Side-chain edits in a nanobody directed at a beta/gamma crystallin

A lone histidine, flanked by two aspartates in a loop, marked the site on this beta/gamma crystallin. The site also included aromatic residues on the strands, a loop bearing valine and isoleucine, and the C-terminal tail. Nothing was measured: all structures and binding effects were computed predictions.

Target sequence: MLRQIGLTWAAALLATMPLAAQDIMDGAAFDAHVTGRTITFRTDTTDVYGVERYMPGRRVMWSSVEGICQYGVWFESKGDICFRYDHDPEHKCWTIYDEPGGIRGVYTTSPPYTVIYEVPDADTPLICNDLSS

Starting nanobody: EVQLVESGGGLVQPGGSLRLSCAASGGTSRLYLVGWFRQAPGKEREFVAAIYTSDGRTAYADSVKGRFTISADNSKNTAYLQMNSLKPEDTAVYYCAKPDPPFLTDWGQGTLVTVSS

This is the structural model for those sequences.
Amino acid sequence: MLRQIGLTWAAALLATMPLAAQDIMDGAAFDAHVTGRTITFRTDTTDVYGVERYMPGRRVMWSSVEGICQYGVWFESKGDICFRYDHDPEHKCWTIYDEPGGIRGVYTTSPPYTVIYEVPDADTPLICNDLSS
Amino acid sequence: EVQLVESGGGLVQPGGSLRLSCAASGGTSRLYLVGWFRQAPGKEREFVAAIYTSDGRTAYADSVKGRFTISADNSKNTAYLQMNSLKPEDTAVYYCAKPDPPFLTDWGQGTLVTVSS
Repeated sequence: MLRQIGLTWAAALLATMPLAAQDIMDGAAFDAHVTGRTITFRTDTTDVYGVERYMPGRRVMWSSVEGICQYGVWFESKGDICFRYDHDPEHKCWTIYDEPGGIRGVYTTSPPYTVIYEVPDADTPLICNDLSS
Repeated sequence: EVQLVESGGGLVQPGGSLRLSCAASGGTSRLYLVGWFRQAPGKEREFVAAIYTSDGRTAYADSVKGRFTISADNSKNTAYLQMNSLKPEDTAVYYCAKPDPPFLTDWGQGTLVTVSS
């Protein structure tokens, strides 16, 4: 009389992990993506957080409120894309992710660590009032 | 984190004047760009005036140009909005803000300005 106790362990590894293939953009990739464009950014709670124009020579114009523009440059530092605006000596750094539908930026310099998203095909105008001195 | 506190609102007759203050406290950042905004009941918030505090350059909404003057006192880390020749349509809650990235626009309670006879 043969007693067969066979427990067959079929371990089905179900990889239900979401596909989160997020590439951090370096300066060359960022330059290729943004230069010559005017990009609208949103947050989770704000449809138009700001608008930035990217010009040759890594130059930028930022506006988060119609009529007020800030001029500056961007550069790569330690895997981040950093911004220096002409009137503000503090560098403002973002980790930039390449995602379907555009870039996502995560602020890294200090709290709050704001998250912004590119709005595809946005038509938000960049309007700068002339400043008098 | 920098906090901005508005003050100086009140009730004033048409043609009167008020001076609003925007004082910064907390955090380590100085005010380099300060904007004034206002919101009347049932309307969207709108730009009023801005100043770059380092060199004094300013911008104004067309509706207030010539009547309102924005200024700053860097020693007090404070911006001011001098409002002259006030009209009933200037009635609103007035807010100051630092519109620089990465700040979420941190709208405080504001200061109420009522222009009425």

Numbering ran sequentially along each chain, without an antibody scheme. Initially, the binder's CDR2 lay against target His87 and the tail, CDR3 met the aromatic strands, and framework residues covered target Val65 and Ile68. Each variant was made from, and compared with, the best design so far, called the template. Edited residues belonged to the binder, and their contact partners to the target.

1. T58A and L104I changed CDR2 Thr58, which shared a backbone hydrogen bond with target Ser132, and CDR3 Leu104, which grazed Thr43 and Tyr49. The variant was the stronger predicted binder and became the template. Ala58 kept the bond, while Ile104 rested against Tyr49 and Thr114. Binder Asp55 also bonded to target His87. The beta-branched isoleucine may have fitted better, although neither edit was tested alone.

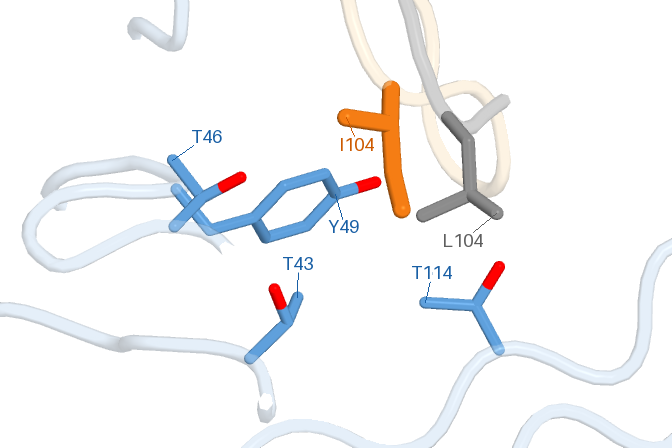
L104I near target Tyr49 and Thr114, with the old side chain gray, the new one orange and target residues blue. Only one of the repeated predictions is pictured each time, with dashes for its possible hydrogen bonds; the text goes by what most predictions agree on, which may be fewer bonds.

2. Y32N, P99Q and P102F replaced CDR1 Tyr32, which touched target Asp88 and Pro89, and two CDR3 prolines, whose backbones bonded to Ser64 (Pro99) and to Tyr49 and Thr114 (Pro102). The predicted outcome was a large loss of binding, and the template stood. The variant could not be placed reliably, so contacts offered no explanation. Removing both prolines may have disturbed the loop.

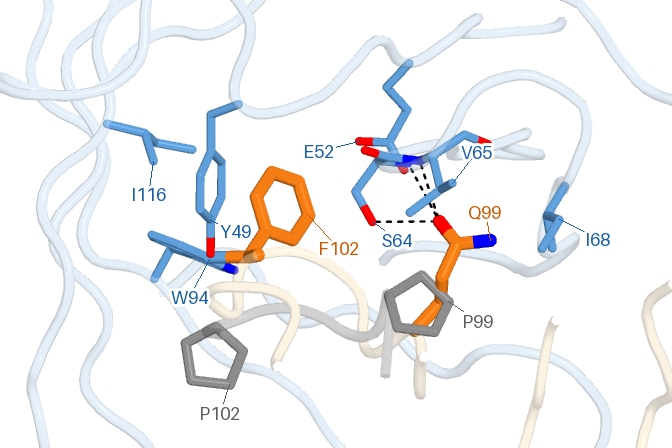
P102F and P99Q, shown with target Tyr49, Ser64, Ile68 and Trp94.

3. Y32F, R57S and P102R altered Tyr32 and Pro102 again, together with CDR2 Arg57, which bonded to target His87 and touched Ser132 and Ser133. The edits tightened modelled binding and were carried forward. Phe32 retained Pro89, Ser57 retained Ser133, and Arg102 kept the Tyr107 contact and the backbone bond to Thr114. Binder Ser54 replaced Asp55 in bonding to target His87. Arginine's long chain plausibly substituted for proline against Tyr107, but the credit could not be divided.

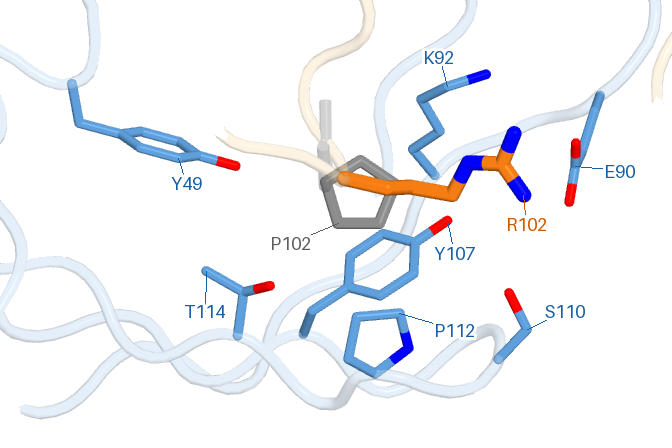
P102R among target Tyr49, Tyr107, Pro112 and Thr114.

4. Y52N and I104W changed CDR2 Tyr52, which lay against target His87 and Leu131, and Ile104, which met Tyr49. The pair seemed to diminish predicted affinity sharply and was dropped. No dependable binding arrangement emerged. Tryptophan may have been too bulky beside Tyr49, though its effect was inseparable from the loss of the tyrosine ring.

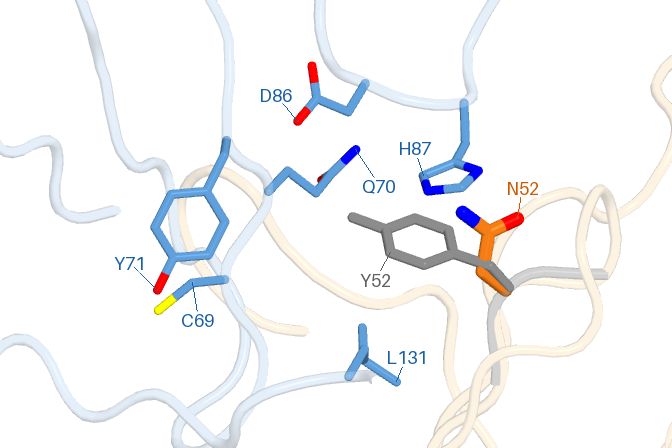
Y52N near target His87 and Leu131, with the variant laid onto the template's pose.

5. G35I, G56R and S57N replaced CDR1 Gly35, just within reach of target Ile68, CDR2 Gly56, which had no stable partner, and Ser57, which touched Ser133. Swapping them in left a much weaker predicted binder, which was discarded. Ile35 reached Val65 and Asn57 bonded to the tail's backbone, but binder Phe37 lost target Ile68, and binder Phe47 lost Gly67 and Asn129. Bulk at position 35 may have displaced this framework packing.

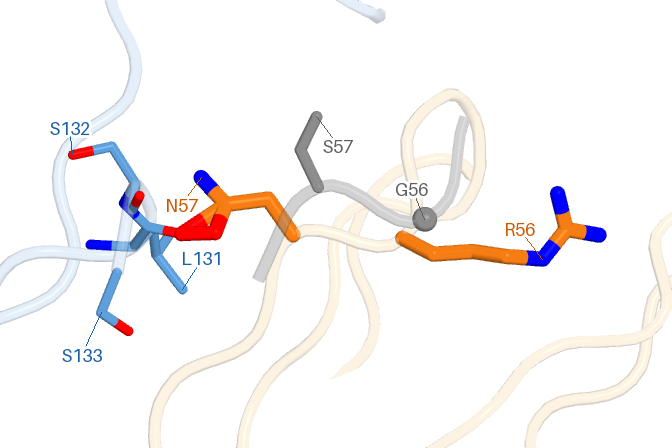
S57N and G56R beside target Leu131, Ser132 and Ser133.

6. I51W, R102H and T105D changed CDR2 Ile51, which grazed target Leu131, Arg102, which held Tyr107 and Thr114, and CDR3 Thr105, which touched Val65. The variant was by far the weaker binder in the model and was set aside. His102 kept Tyr107 and bonded to Tyr49 and Pro112, whereas Trp51 and Asp105 made no lasting contact. A carboxylate probably suited the nonpolar Val65 poorly.

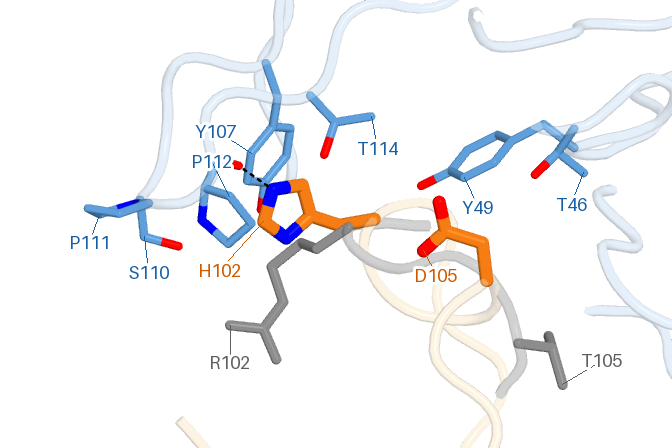
R102H and T105D, shown with target Tyr49, Tyr107 and Pro112.

7. F32V, Y52F and A59P altered Phe32, on target Pro89, Tyr52, on His87 and Leu131, and CDR2 Ala59, on Asn129 and Leu131. The computed outcome was a steep loss of binding, leaving the template unchanged. Val32 met Asp88, and both Phe52 and Pro59 lost Leu131. Proline, which restricts the backbone and lacks an amide hydrogen, may have distorted the strand beside the tail.

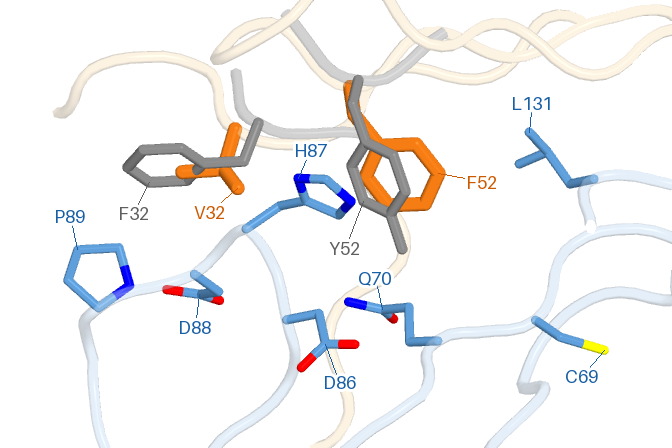
Y52F and F32V near target His87, Asp88, Pro89 and Leu131.

8. G35K and G56L enlarged Gly35, at the margin of target Ile68, and Gly56, which lacked a regular contact. The edits greatly loosened predicted binding and were not kept. The model found no convincing placement. As in variant 5, both glycines were lost together, so crowding at position 35 and strain in the CDR2 turn were both possible causes.

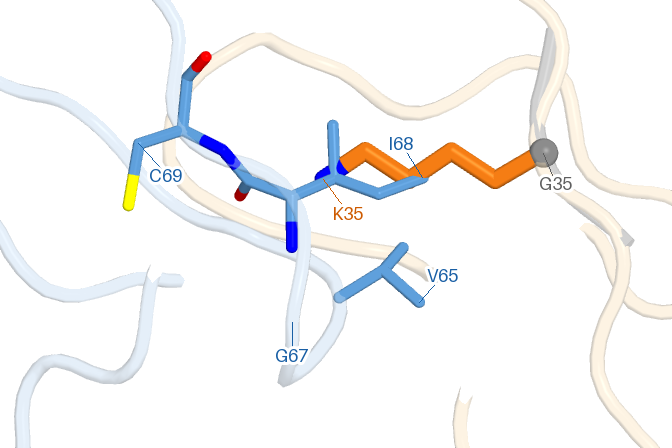
G35K near target Val65 and Ile68, with the variant superimposed on the template's pose.

9. S54D and D55N changed CDR2 Ser54, hydrogen-bonded to target His87, and Asp55, which skimmed His87 and Ser133. They seemed to leave computed affinity intact, and the template was retained. Asp54 bonded to and lay against His87, while Asn55 remained peripheral. The histidine apparently accepted either a hydroxyl or a carboxylate partner.

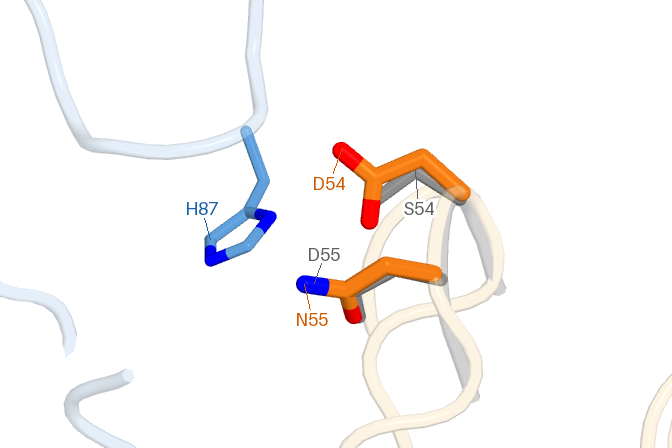
S54D and D55N beside target His87.

10. A59L and D100K replaced Ala59, against target Asn129 and Leu131, and CDR3 Asp100, loosely adjacent to Tyr49, Ser64, Gln70 and Lys92. The swap gave a far weaker predicted binder and was abandoned. The complex was too uncertain to assign contacts. Leucine may have crowded the tail, or the new lysine may have been repelled by target Lys92.

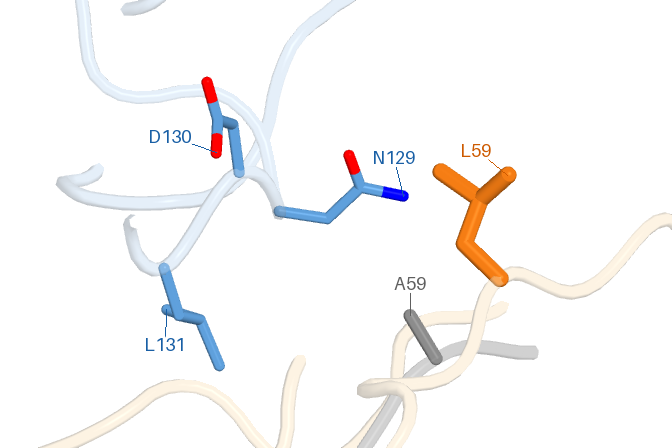
A59L beside target Asn129, Asp130 and Leu131.

11. F32G, Y52N and I104L changed Phe32, on target Pro89, Tyr52, on His87 and Leu131, and Ile104, on Tyr49. The variant was predicted to be neither stronger nor weaker, so the template stayed. Gly32 and Asn52 largely withdrew, while Leu104 touched Thr46 and Tyr49, and binder Arg102 gained target Lys92. Both aromatic rings thus appeared dispensable here, perhaps because CDR3 compensated.

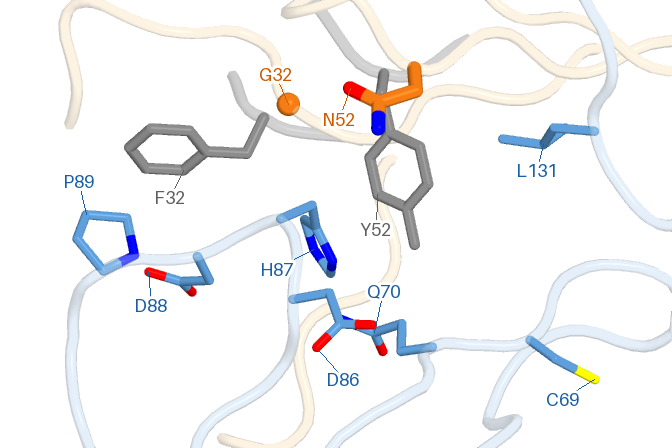
Y52N and F32G near target His87, Pro89 and Leu131.

12. A58Q and P99I altered Ala58, by then only brushing the target's tail, and Pro99, which rested on Val65 and Ile68. The outcome was a predicted gain in binding, and the variant became the template. Gln58 restored the backbone bond with Ser132, and Ile99 kept both nonpolar partners. Binder Arg102 gained bonds to the backbone of target Pro111 and Pro112, and binder Asp55 took back the His87 bond from Ser54. Isoleucine plausibly suited the aliphatic patch, although its contribution was not isolated.

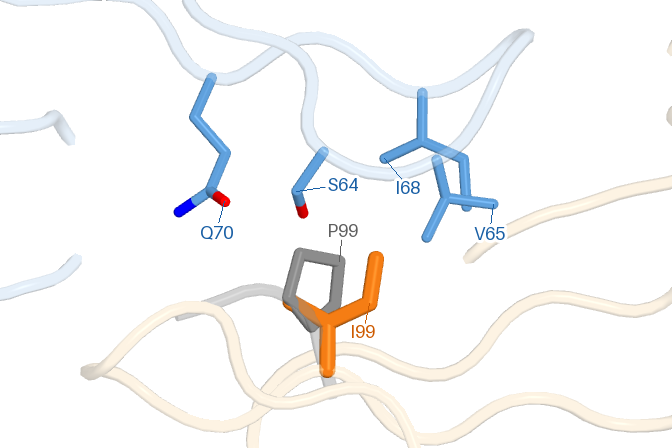
P99I beside target Ser64, Val65, Ile68 and Gln70.

13. S57R and Q58T restored the starting residues at two positions that engaged target Ser132, Ser57 by packing and Gln58 through its backbone. The edits loosened modelled binding and were dropped. Arg57 lay against His87 instead, Thr58 scarcely reached the tail, and binder Phe103 lost target Gln70. A poorer hold on the tail was the likely cost.

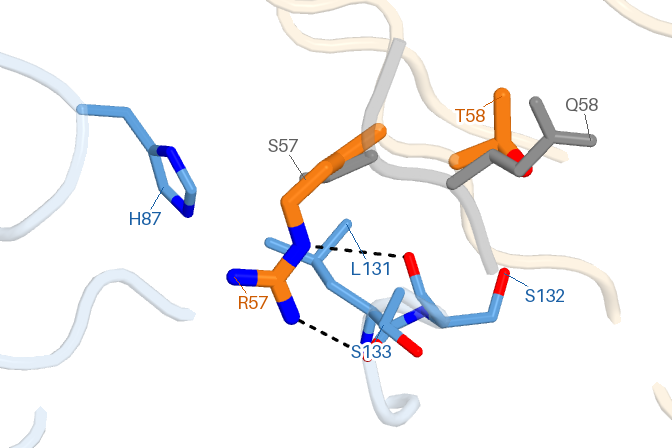
S57R and Q58T near target His87, Leu131 and Ser132.

14. Y52N and S54K replaced Tyr52, against target His87 and Leu131, and Ser54, at the edge of His87. They seemed to reduce predicted affinity severely and were discarded. Both new residues made only glancing contacts, and binder Arg102 lost target Tyr49 and Tyr107. Since Y52N had been tolerated in variant 11, the lysine or the different background may have mattered.

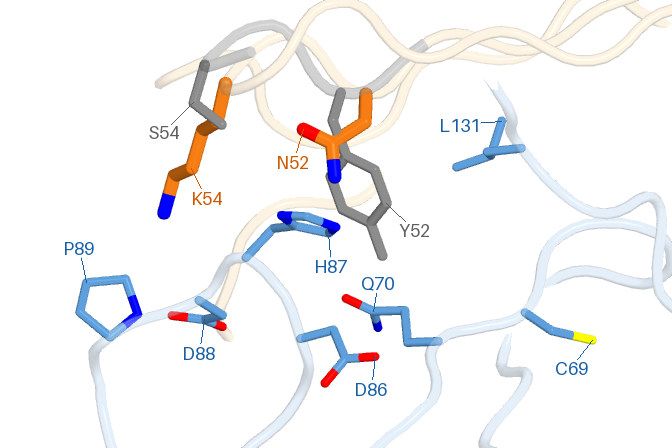
Y52N and S54K near target His87, Pro89 and Leu131.

15. Y52R, S57D and R102K changed Tyr52, on target His87 and Leu131, Ser57, on Ser132, and Arg102, which engaged Tyr49, Tyr107, Pro111 and Pro112. Introducing them left a weaker predicted binder, and the template remained. The nanobody sat differently, with salt bridges from Arg52 to target Asp130 and from Lys102 to target Glu52. These apparently failed to offset the lost contacts and the like charges of binder Asp57 and target Asp130.

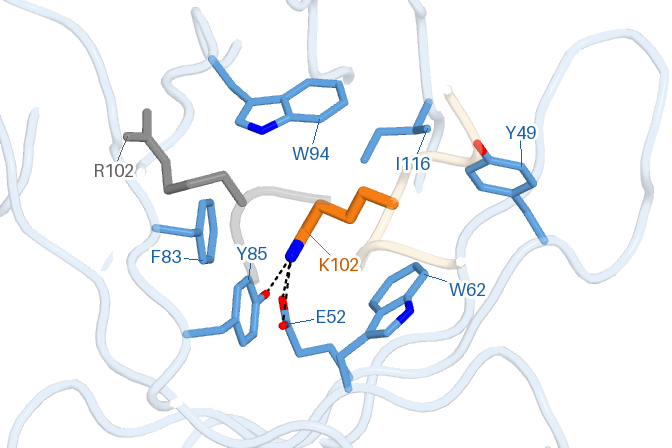
R102K among target Glu52, Trp62, Tyr85 and Trp94, with the template laid onto the variant's pose.

16. Q58A and F103W altered Gln58, backbone-bonded to target Ser132, and CDR3 Phe103, nestled among Tyr49, Trp62, Gln70, Tyr85 and Lys92. The variant was the stronger binder in the model and became the template. Ala58 preserved the bond. Trp103 kept the aromatic neighbours, added Ser64 and hydrogen-bonded to Gln70. The indole's larger surface and NH donor offered a likely explanation, though Q58A may have contributed.

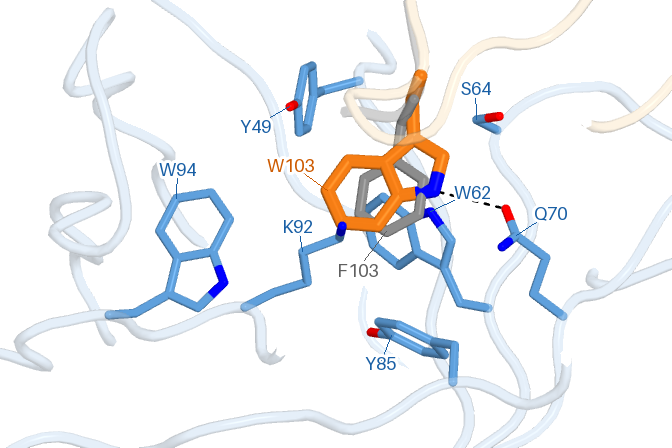
F103W among target Tyr49, Trp62, Ser64, Gln70 and Tyr85.

17. Y52R and A58I replaced Tyr52, against target His87 and Leu131, and Ala58, paired with Ser132. The predicted outcome was a large loss of binding, and neither edit was kept. Arg52 bonded to His87 and Ile58 retained the backbone bond, but binder Trp103 lost target Ser64 and Gln70, and binder Arg102 lost its Thr114 bond. Accommodating the CDR2 edits may have shifted CDR3.

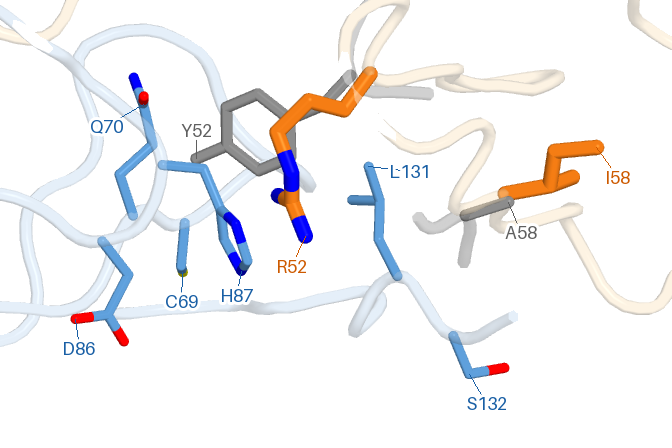
Y52R and A58I near target His87, Leu131 and Ser132.

The best design overall was variant 16, carrying Y32F, R57S, T58A, P99I, P102R, F103W and L104I. Its interface was modelled with confidence, and its predicted binding was far better than that of the starting nanobody.

Final sequence: EVQLVESGGGLVQPGGSLRLSCAASGGTSRLFLVGWFRQAPGKEREFVAAIYTSDGSAAYADSVKGRFTISADNSKNTAYLQMNSLKPEDTAVYYCAKIDPRWITDWGQGTLVTVSS

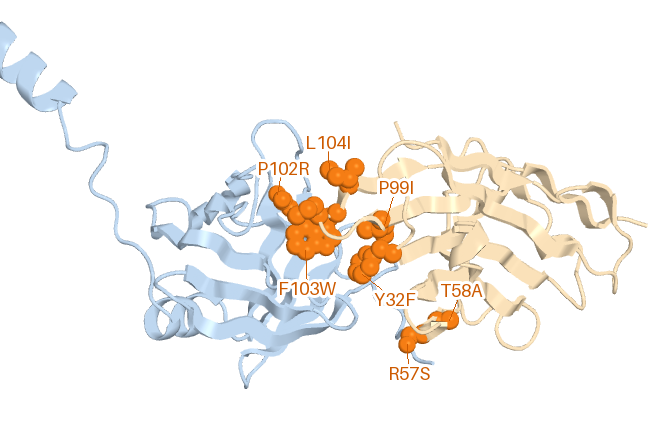
The whole final complex, with the target pale blue, the binder pale orange and side chains differing from the start as orange spheres.

The predictions favored a CDR3 with tryptophan at 103, set among target Tyr49, Trp62 and Tyr85 and bonded to Gln70. They also favored arginine at 102, lying on target Tyr107 and bonding to the adjacent loop, and aliphatic residues at 99 and 104. Target Val65 and Ile68 were best covered by largely nonpolar binder residues: Leu33, Phe37, Phe47, Ala50, Ile99, Thr105 and Trp107. Along the tail, the preferred design had small residues at 57 to 59, with the backbone of 58 bonded to target Ser132. Target His87 accepted small polar partners at binder 54 and 55, while the rings at 32 and 52 were retained but proved replaceable in one combination.

The predictions disfavored combinations that enlarged binder Gly35 and Gly56, replaced Ala59, or introduced arginine at 52, lysine at 54 or 100, tryptophan at 104 or aspartate at 105. Because edits always came in groups, these preferences remained inferences. New hydrogen bonds and salt bridges did not ensure better predicted binding when established contacts were lost elsewhere.